# Editing a nanobody against a DnaJ C-terminal domain protein

The surface this nanobody covers is a patchwork of strands and loops, where phenylalanine, isoleucine, leucine, valine and proline side chains lie alongside charged lysine, arginine and glutamate. It belongs to a chaperone DnaJ C-terminal domain-containing protein from Strongyloidea, and the sequence used here may represent just one domain.

Target sequence: MFQDKPHKVFKREACDIRYIHRISLRDALCGCTVEVPTLVGPSTTLRLDSVKPNTVRRITGKGLPNPKAPGHYGDLIVQFEVEFPSKPITDPLQRDQLMRILPPLSHA

Starting nanobody: QVQLQESGGGLVQAGGSLRLSCAASGSSFRILETDWDRQAPGKQRELVATILINGSTDYADSVKGRFTISRDNAKNTVYLQMNSLKPEDTAVYYCNAAIYRGGYGLNDYWGQGTQVTVSS

The two are predicted to dock like this:
Amino acid sequence: MFQDKPHKVFKREACDIRYIHRISLRDALCGCTVEVPTLVGPSTTLRLDSVKPNTVRRITGKGLPNPKAPGHYGDLIVQFEVEFPSKPITDPLQRDQLMRILPPLSHA
Amino acid sequence: QVQLQESGGGLVQAGGSLRLSCAASGSSFRILETDWDRQAPGKQRELVATILINGSTDYADSVKGRFTISRDNAKNTVYLQMNSLKPEDTAVYYCNAAIYRGGYGLNDYWGQGTQVTVSS
Repeated sequence: MFQDKPHKVFKREACDIRYIHRISLRDALCGCTVEVPTLVGPSTTLRLDSVKPNTVRRITGKGLPNPKAPGHYGDLIVQFEVEFPSKPITDPLQRDQLMRILPPLSHA
Repeated sequence: QVQLQESGGGLVQAGGSLRLSCAASGSSFRILETDWDRQAPGKQRELVATILINGSTDYADSVKGRFTISRDNAKNTVYLQMNSLKPEDTAVYYCNAAIYRGGYGLNDYWGQGTQVTVSS
């Protein structure tokens, strides 16, 4: 089960570094500020108004040095994983509030 | 050169506690991620806990609420506090880390492992 097996969150992709940032559904919908660790120096701060499951933010030049192009660096690629609540929302009042706020399937 | 050394394993009765340590030694390195993995006989290696340079942590469902990962930056040491131990926790525990070094890039480093045995 993928839910029972955490995974590495920093991965090298050539000269790029992929950083997988876990974010709550609450923060994904309502916005947040995230601190992104970098290879050198202080963390970079990202302000996010909303996050979708396939949202990616690229921070230019914060990856690894490119040996084929001295002085050039790859990027830090921030990929988000949205964590849904572990407990179901069963309270009818809370469900009604969510249905008033969240849109139905957009195909209609 | 960066080396990871695990310690703190041993034999303990069910319900007991152990604290594992993973000490990083060397110079001019930055640890982005430290993980604890375990491997029981006849089973696949399982990642059980993660701590990132920014302090974020994550756990396998099988250990949530019982294990706590923490870090002492002054000592370059990551700890795994294991409480309410069960026979199913019996395994060799390995630390591994994603470590950045100027001139060497970002690489994974592994310790040699420490045995944890939980008797019923």

All structures and binding effects described here are computed estimates that only experiments could confirm. Residues are numbered sequentially along each chain, without an antibody numbering scheme.

At the start, the nanobody's first binding loop, CDR1, reaches both the target's Lys8 to Phe10 stretch and its Thr38 to Gly41 loop. CDR2 meets target Pro6, Val9, Arg22 and Pro37, while CDR3 covers target Ile17, Leu39, Val40 and Leu64 and also engages Lys8. Each variant makes one edit to the best design so far and is compared with that design.

## Leucine 106 to arginine

Changing leucine 106 to arginine in CDR3 reduces predicted binding. The original leucine rests against target Ile17, a pairing of two hydrocarbon side chains. The variant cannot be placed reliably on the target, so its contacts are unknown, but burying a charge beside isoleucine would plausibly be costly. The binder keeps Leu106.

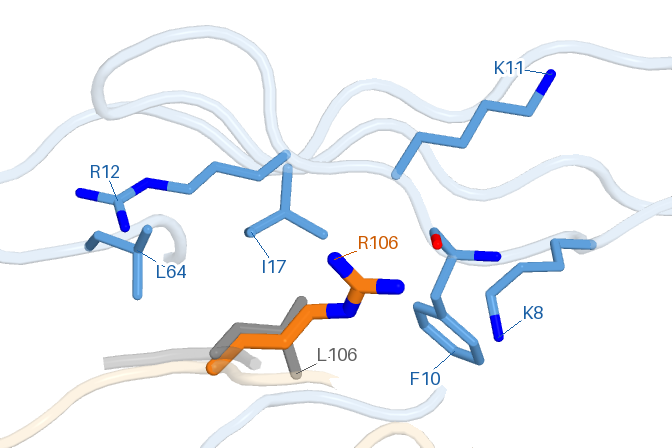
Leucine 106 (gray) to arginine (orange), overlaid on the earlier design's pose, with target residues including Phe10, Arg12 and Ile17 in blue. Only one of the repeated predictions is pictured each time, with dashes for its possible hydrogen bonds; the text goes by what most predictions agree on, which may be fewer bonds.

## Aspartate 35 to glutamate

With aspartate 35 changed to glutamate in CDR1, predicted binding is essentially unchanged. The aspartate forms a salt bridge with target Lys8. Glutamate, one carbon longer, instead lies against target His7 and Lys8 and hydrogen bonds to the Lys8 backbone, while binder Leu47 loses touch with target Pro6. The gains and losses may cancel, and the edit is not carried forward.

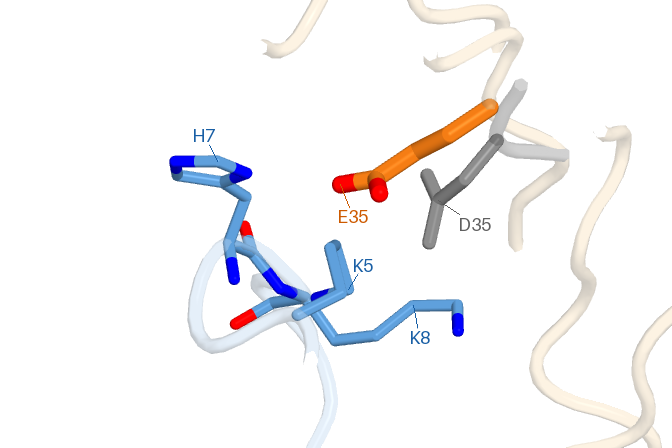
Aspartate 35 to glutamate, beside target Lys5, His7 and Lys8.

## Asparagine 54 to tryptophan

The CDR2 edit of asparagine 54 to tryptophan ranks worse. Asparagine only grazes target Tyr19, Glu35 and Pro37, and with tryptophan the nanobody has no dependable modelled position. The rigid double ring may be too bulky for the space available. Asn54 stays in the binder.

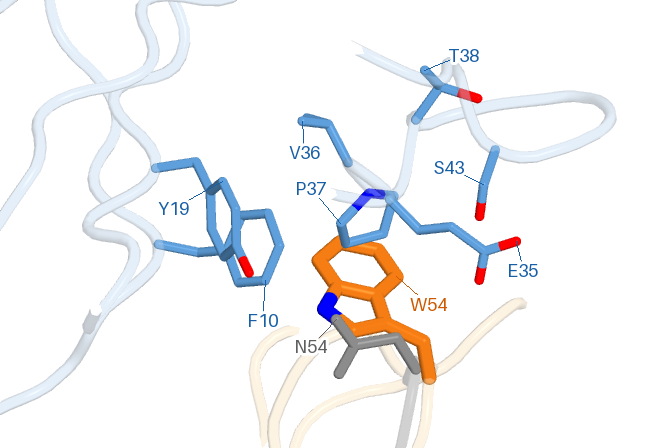
Asparagine 54 to tryptophan, overlaid on the earlier pose near target Tyr19, Glu35, Pro37 and Ser43.

## Glutamate 33 to proline

Turning glutamate 33 to proline in CDR1 is disfavored by the calculation. The glutamate lies along target Lys8 and Val9 and hydrogen bonds to the backbone of Val9 and Phe10. No convincing complex emerges for the variant, which is set aside. Proline's side chain cannot make those bonds, and its ring restricts the binder's own backbone; either could matter.

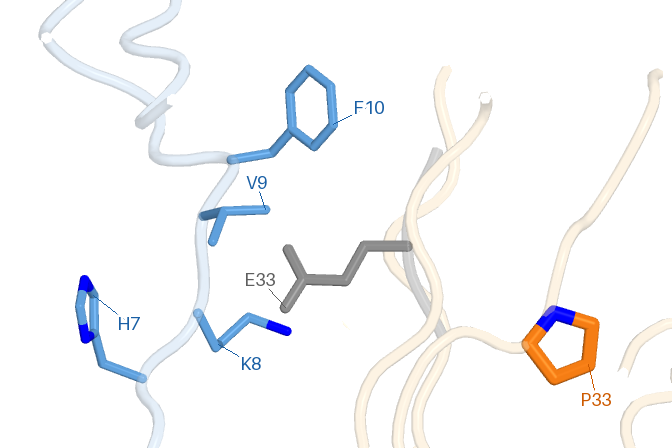
Glutamate 33 to proline, superimposed on the earlier pose alongside target His7 through Phe10.

## Tyrosine 100 to arginine

Editing tyrosine 100 to arginine in CDR3 is expected to hurt. The tyrosine sits against target Leu39, Val40 and Leu64, a nonpolar cluster well suited to a broad aromatic ring. The variant's placement is uncertain, but a flexible, charged side chain is probably a poor cover for that patch. The binder retains Tyr100.

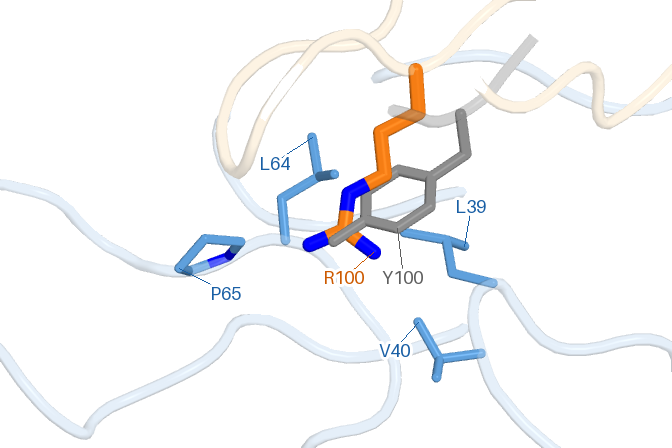
Tyrosine 100 to arginine, with target Leu39, Val40, Leu64 and Pro65.

## Leucine 106 to valine

The variant that changes leucine 106 to valine ranks worse and is dropped. Where leucine reaches target Ile17, valine leaves the binding arrangement unresolved. Valine is also hydrophobic, but it is shorter and branches closer to the backbone, which suggests that this CDR3 position depends on reach and shape as well as nonpolar character.

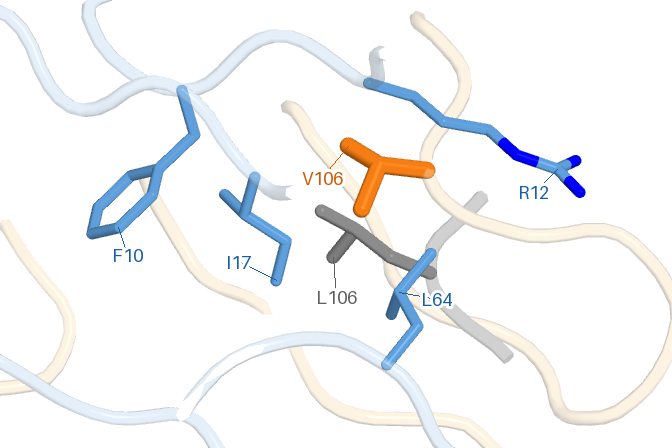
Leucine 106 to valine, near target Phe10, Arg12, Ile17 and Leu64.

## Leucine 106 to asparagine

When leucine 106 is changed to asparagine, predicted binding falls. Asparagine has roughly leucine's branching pattern but ends in a polar amide, for which the side chain of target Ile17 offers no hydrogen bond partner. That mismatch is only an inference, since the variant has no trustworthy modelled fit. Leucine stays.

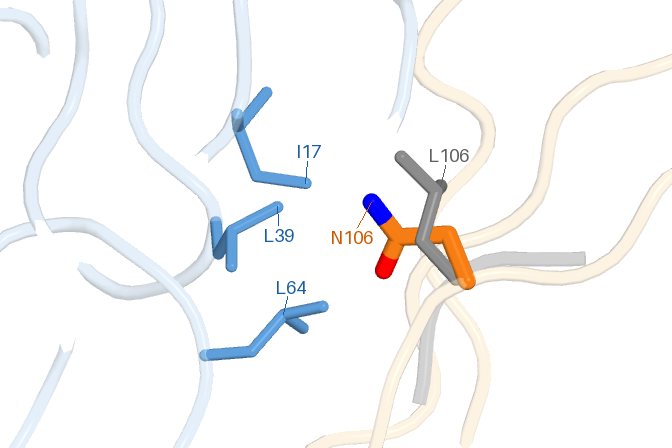
Leucine 106 to asparagine, overlaid on the earlier pose with target Ile17, Leu39 and Leu64.

## Isoleucine 53 to leucine

Switching isoleucine 53 to leucine in CDR2 is disfavored. The isoleucine leans on the ring of target Pro37, whereas the leucine variant does not settle into a clear position. The two side chains are isomers, so the placement of the branch may matter for this contact or for the loop's own shape. The binder keeps Ile53.

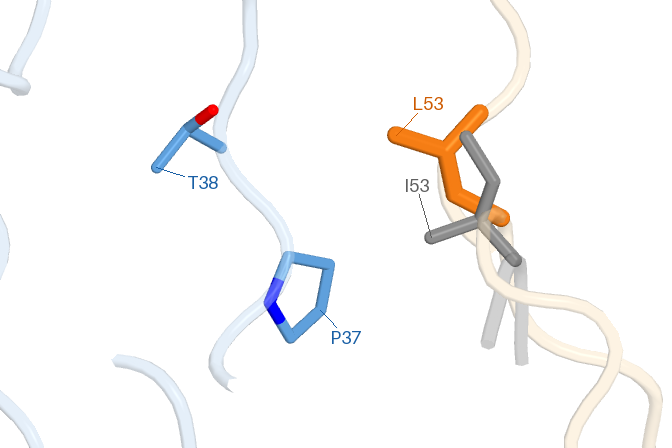
Isoleucine 53 to leucine, next to target Pro37 and Thr38.

## Leucine 106 to alanine

Trimming leucine 106 to alanine reduces predicted binding. The modelled complex is too uncertain to read, but a lone methyl group would probably fall short of target Ile17. Together with the arginine, valine and asparagine variants, this suggests that the position needs a side chain both nonpolar and long enough. The starting nanobody remains the best design so far.

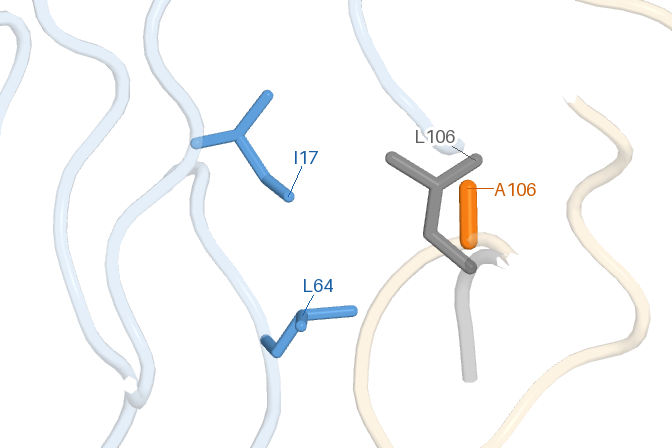
Leucine 106 to alanine, superimposed on the earlier pose beside target Ile17 and Leu64.

## Glutamate 33 to glutamine

Changing glutamate 33 to glutamine improves predicted binding. Glutamine preserves the contact with target Lys8 and the hydrogen bond to the Val9 backbone, but gives up the packing against Val9 and the bond to Phe10. The whole nanobody also shifts: binder Ala98 now meets target Lys8, and binder Leu106 reaches target Phe10. Meanwhile, binder Leu47 leaves target Pro6, and binder Asp108 loses its salt bridge with target Lys8.

A neutral amide is cheaper to bury than a carboxylate and can donate as well as accept hydrogen bonds, which may suit this stretch of target backbone. With so much moving, no single contact accounts for the result. Gln33 is carried forward.

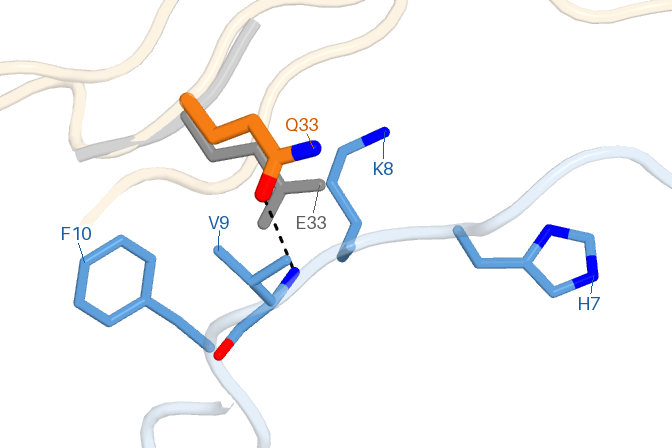
Glutamate 33 to glutamine, alongside target His7, Lys8, Val9 and Phe10.

## Asparagine 54 to methionine

The edit of asparagine 54 to methionine ranks better. In the shifted pose, asparagine touches target Pro37; methionine holds that contact and extends to target Glu35 and Ser43. Its slender, flexible chain may follow a surface that tryptophan could not. The gain comes even though target Leu39 loses its backbone hydrogen bond with binder Arg30 and a contact with binder Leu32. Met54 joins Gln33 in the best design so far.

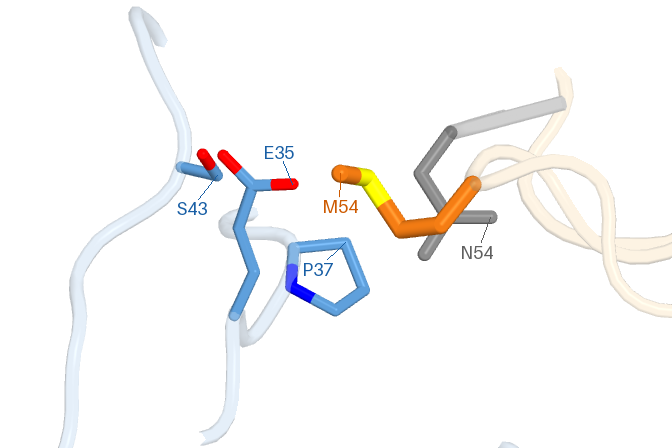
Asparagine 54 to methionine, with target Glu35, Pro37 and Ser43.

## Alanine 98 to valine

Enlarging alanine 98 to valine in CDR3 is expected to help. Both residues lie against target Lys8, and elsewhere binder Arg30 picks up a contact with target Val40. Lysine has a long hydrocarbon stem below its charged tip, and valine's extra methyl groups may cover that stem more fully. The best design so far now carries Gln33, Met54 and Val98.

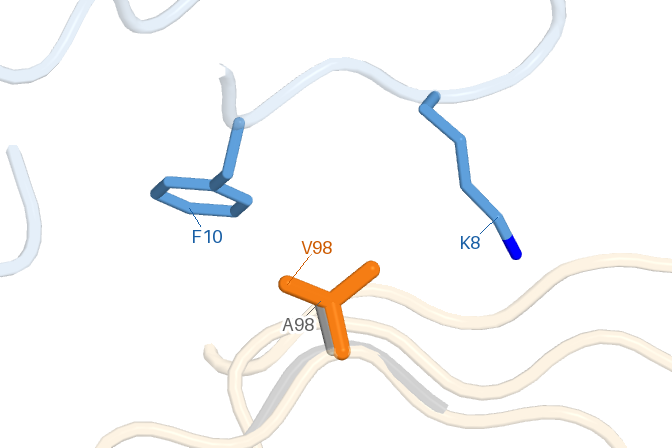
Alanine 98 to valine, beside target Lys8 and Phe10.

## Glycine 102 to arginine

Changing glycine 102 to arginine leaves predicted binding about the same. Neither residue makes lasting contact with the target, so this part of CDR3 probably faces solvent, where a long, charged side chain has little to gain or lose. The edit is not kept.

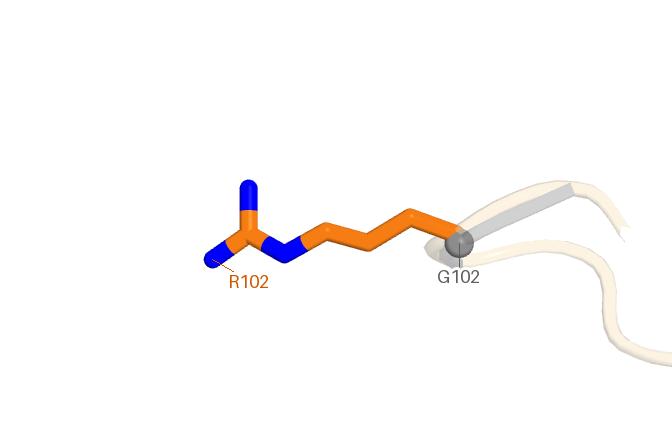
Glycine 102 to arginine, with no target residue near enough to be drawn.

## Methionine 54 to asparagine

Reverting methionine 54 to asparagine ranks far worse. Methionine's packing against target Glu35, Pro37 and Ser43 gives way to a faint brush with Tyr19, Glu35 and Pro37, and binder Tyr100 loses target Val40. Binder Arg30 and Leu32 recover their interactions with target Leu39, apparently without making up the difference. The reversal supports the value of methionine's reach, and Met54 stays.

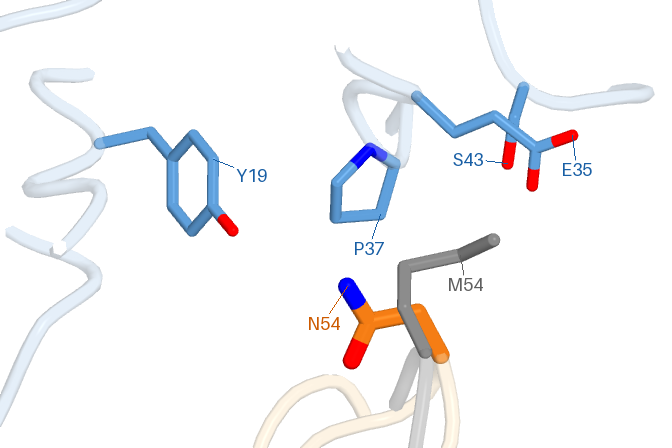
Methionine 54 to asparagine, near target Tyr19, Glu35, Pro37 and Ser43.

## Leucine 52 to methionine

With leucine 52 changed to methionine in CDR2, predicted binding drops sharply. Both side chains touch target Val9, and the only contact lost is between binder Arg30 and target Val40. The contacts do not explain so large an effect, though methionine's greater flexibility could play a part. The binder keeps Leu52.

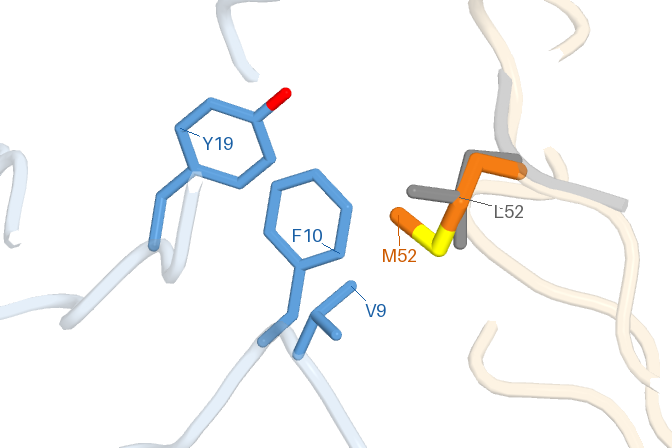
Leucine 52 to methionine, with target Val9, Phe10 and Tyr19.

## Leucine 32 to alanine

Shortening leucine 32 to alanine in CDR1 is strongly disfavored by the calculation. Alanine still meets target Phe10 and also touches Leu39, but other parts of the interface rearrange. Binder Leu106 trades target Ile17 for Lys11, and binder Arg30 loses target Val40. Leucine's bulk may fill the space by Phe10 in a way that keeps those contacts aligned. The edit is discarded.

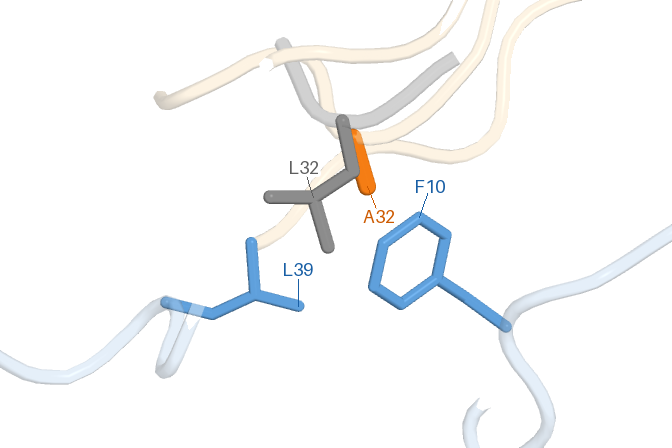
Leucine 32 to alanine, next to target Phe10 and Leu39.

## Tyrosine 59 to glycine

The CDR2 edit of tyrosine 59 to glycine ranks about level with the best design so far. Tyrosine has no persistent target contact, and glycine only skims target Phe2. The ring seems to add little to the interface, although that says nothing about its role in the nanobody's stability. Tyr59 is retained.

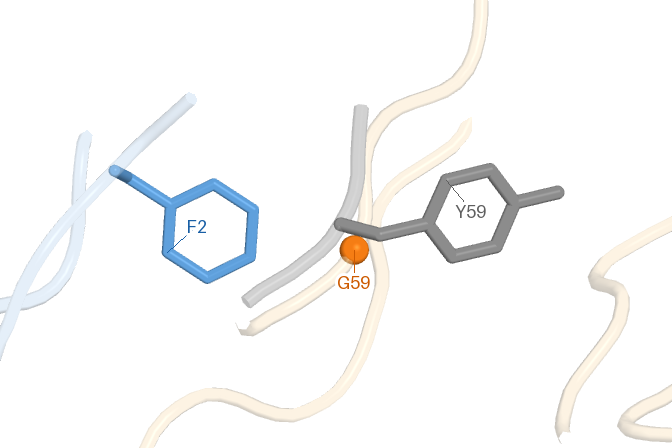
Tyrosine 59 to glycine, with target Phe2.

## Leucine 52 to lysine

Editing leucine 52 to lysine is expected to hurt badly. Lysine maintains the contact with target Val9 but brings its positive charge close to target Arg22. Repulsion may outweigh a new contact between binder Ile53 and target Phe10. Since neutral methionine also fares much worse here, losing leucine's branched shape probably matters too. Leu52 stays in the binder.

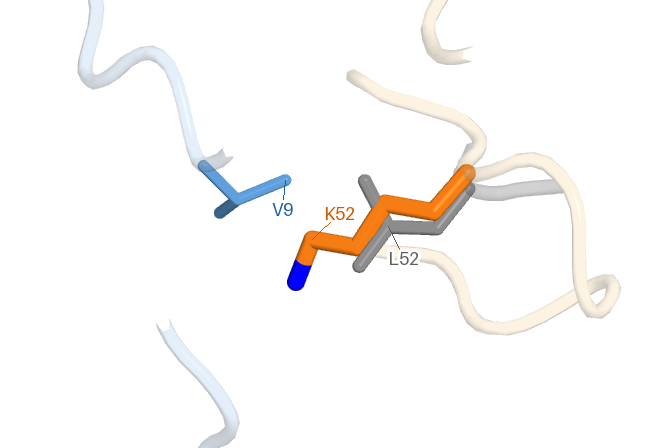
Leucine 52 to lysine, beside target Val9.

## Leucine 32 to tyrosine

Changing leucine 32 to tyrosine greatly reduces predicted binding. Leucine nestles against target Phe10, while the tyrosine variant yields no reliable arrangement and is not kept. Its larger, hydroxyl-tipped ring may crowd the site. Read alongside the alanine variant, this suggests a narrow range of acceptable sizes.

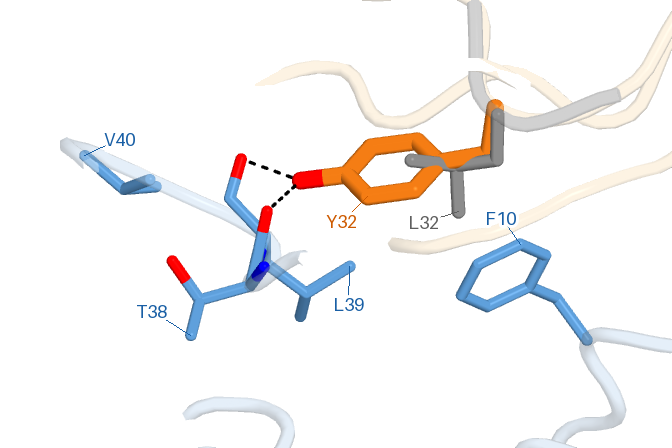
Leucine 32 to tyrosine, with target Phe10, Thr38, Leu39 and Val40.

## The resulting design

The best design overall combines glutamate 33 to glutamine, asparagine 54 to methionine and alanine 98 to valine, one edit in each CDR. It ranks far better than the starting nanobody, and its interface is predicted with moderate confidence.

Final sequence: QVQLQESGGGLVQAGGSLRLSCAASGSSFRILQTDWDRQAPGKQRELVATILIMGSTDYADSVKGRFTISRDNAKNTVYLQMNSLKPEDTAVYYCNAVIYRGGYGLNDYWGQGTQVTVSS

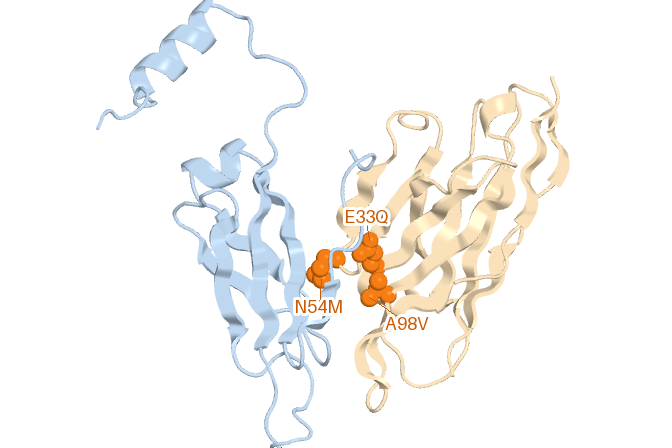
The whole final complex, with the target in pale blue, the binder in pale orange and the side chains that differ from the start as orange spheres.

## What this target wants from a binder

The predictions favor closely fitted hydrophobic side chains across the target's nonpolar surface. Binder Leu32 and Leu106 cover target Phe10, with Leu106 also reaching Ile17. Binder Leu52 and Ile53 meet target Val9 and Pro37 respectively, and binder Tyr100 spans target Leu39, Val40 and Leu64. At binder position 54, a long, flexible methionine is preferred for the surface formed by target Glu35, Pro37 and Ser43.

Around target Lys8, the favored chemistry is mixed: a neutral glutamine at binder position 33 to hydrogen bond with the nearby target backbone, and a valine at 98 against the lysine itself. In the model, binder Asp35 adds a salt bridge to that lysine and Asn96 a hydrogen bond. Binder Arg30 bonds to the backbone of target Thr38 and Gly41, and binder Asp58 pairs with target Arg22, though no variant tests positions 30, 58 or 96.

The calculations argue against positive charge at binder positions 52, 100 and 106, smaller side chains at 32 and 106, bulky rings at 32 and 54, and proline at 33. Even conservative swaps at 52 and 53 are disfavored, while the edits tried at 59 and 102, with little or no target contact, make no clear difference. What the predictions reward is keeping the existing hydrophobic fits, adding modest nonpolar reach where there is room, and meeting the backbone around target Val9 with an uncharged polar group.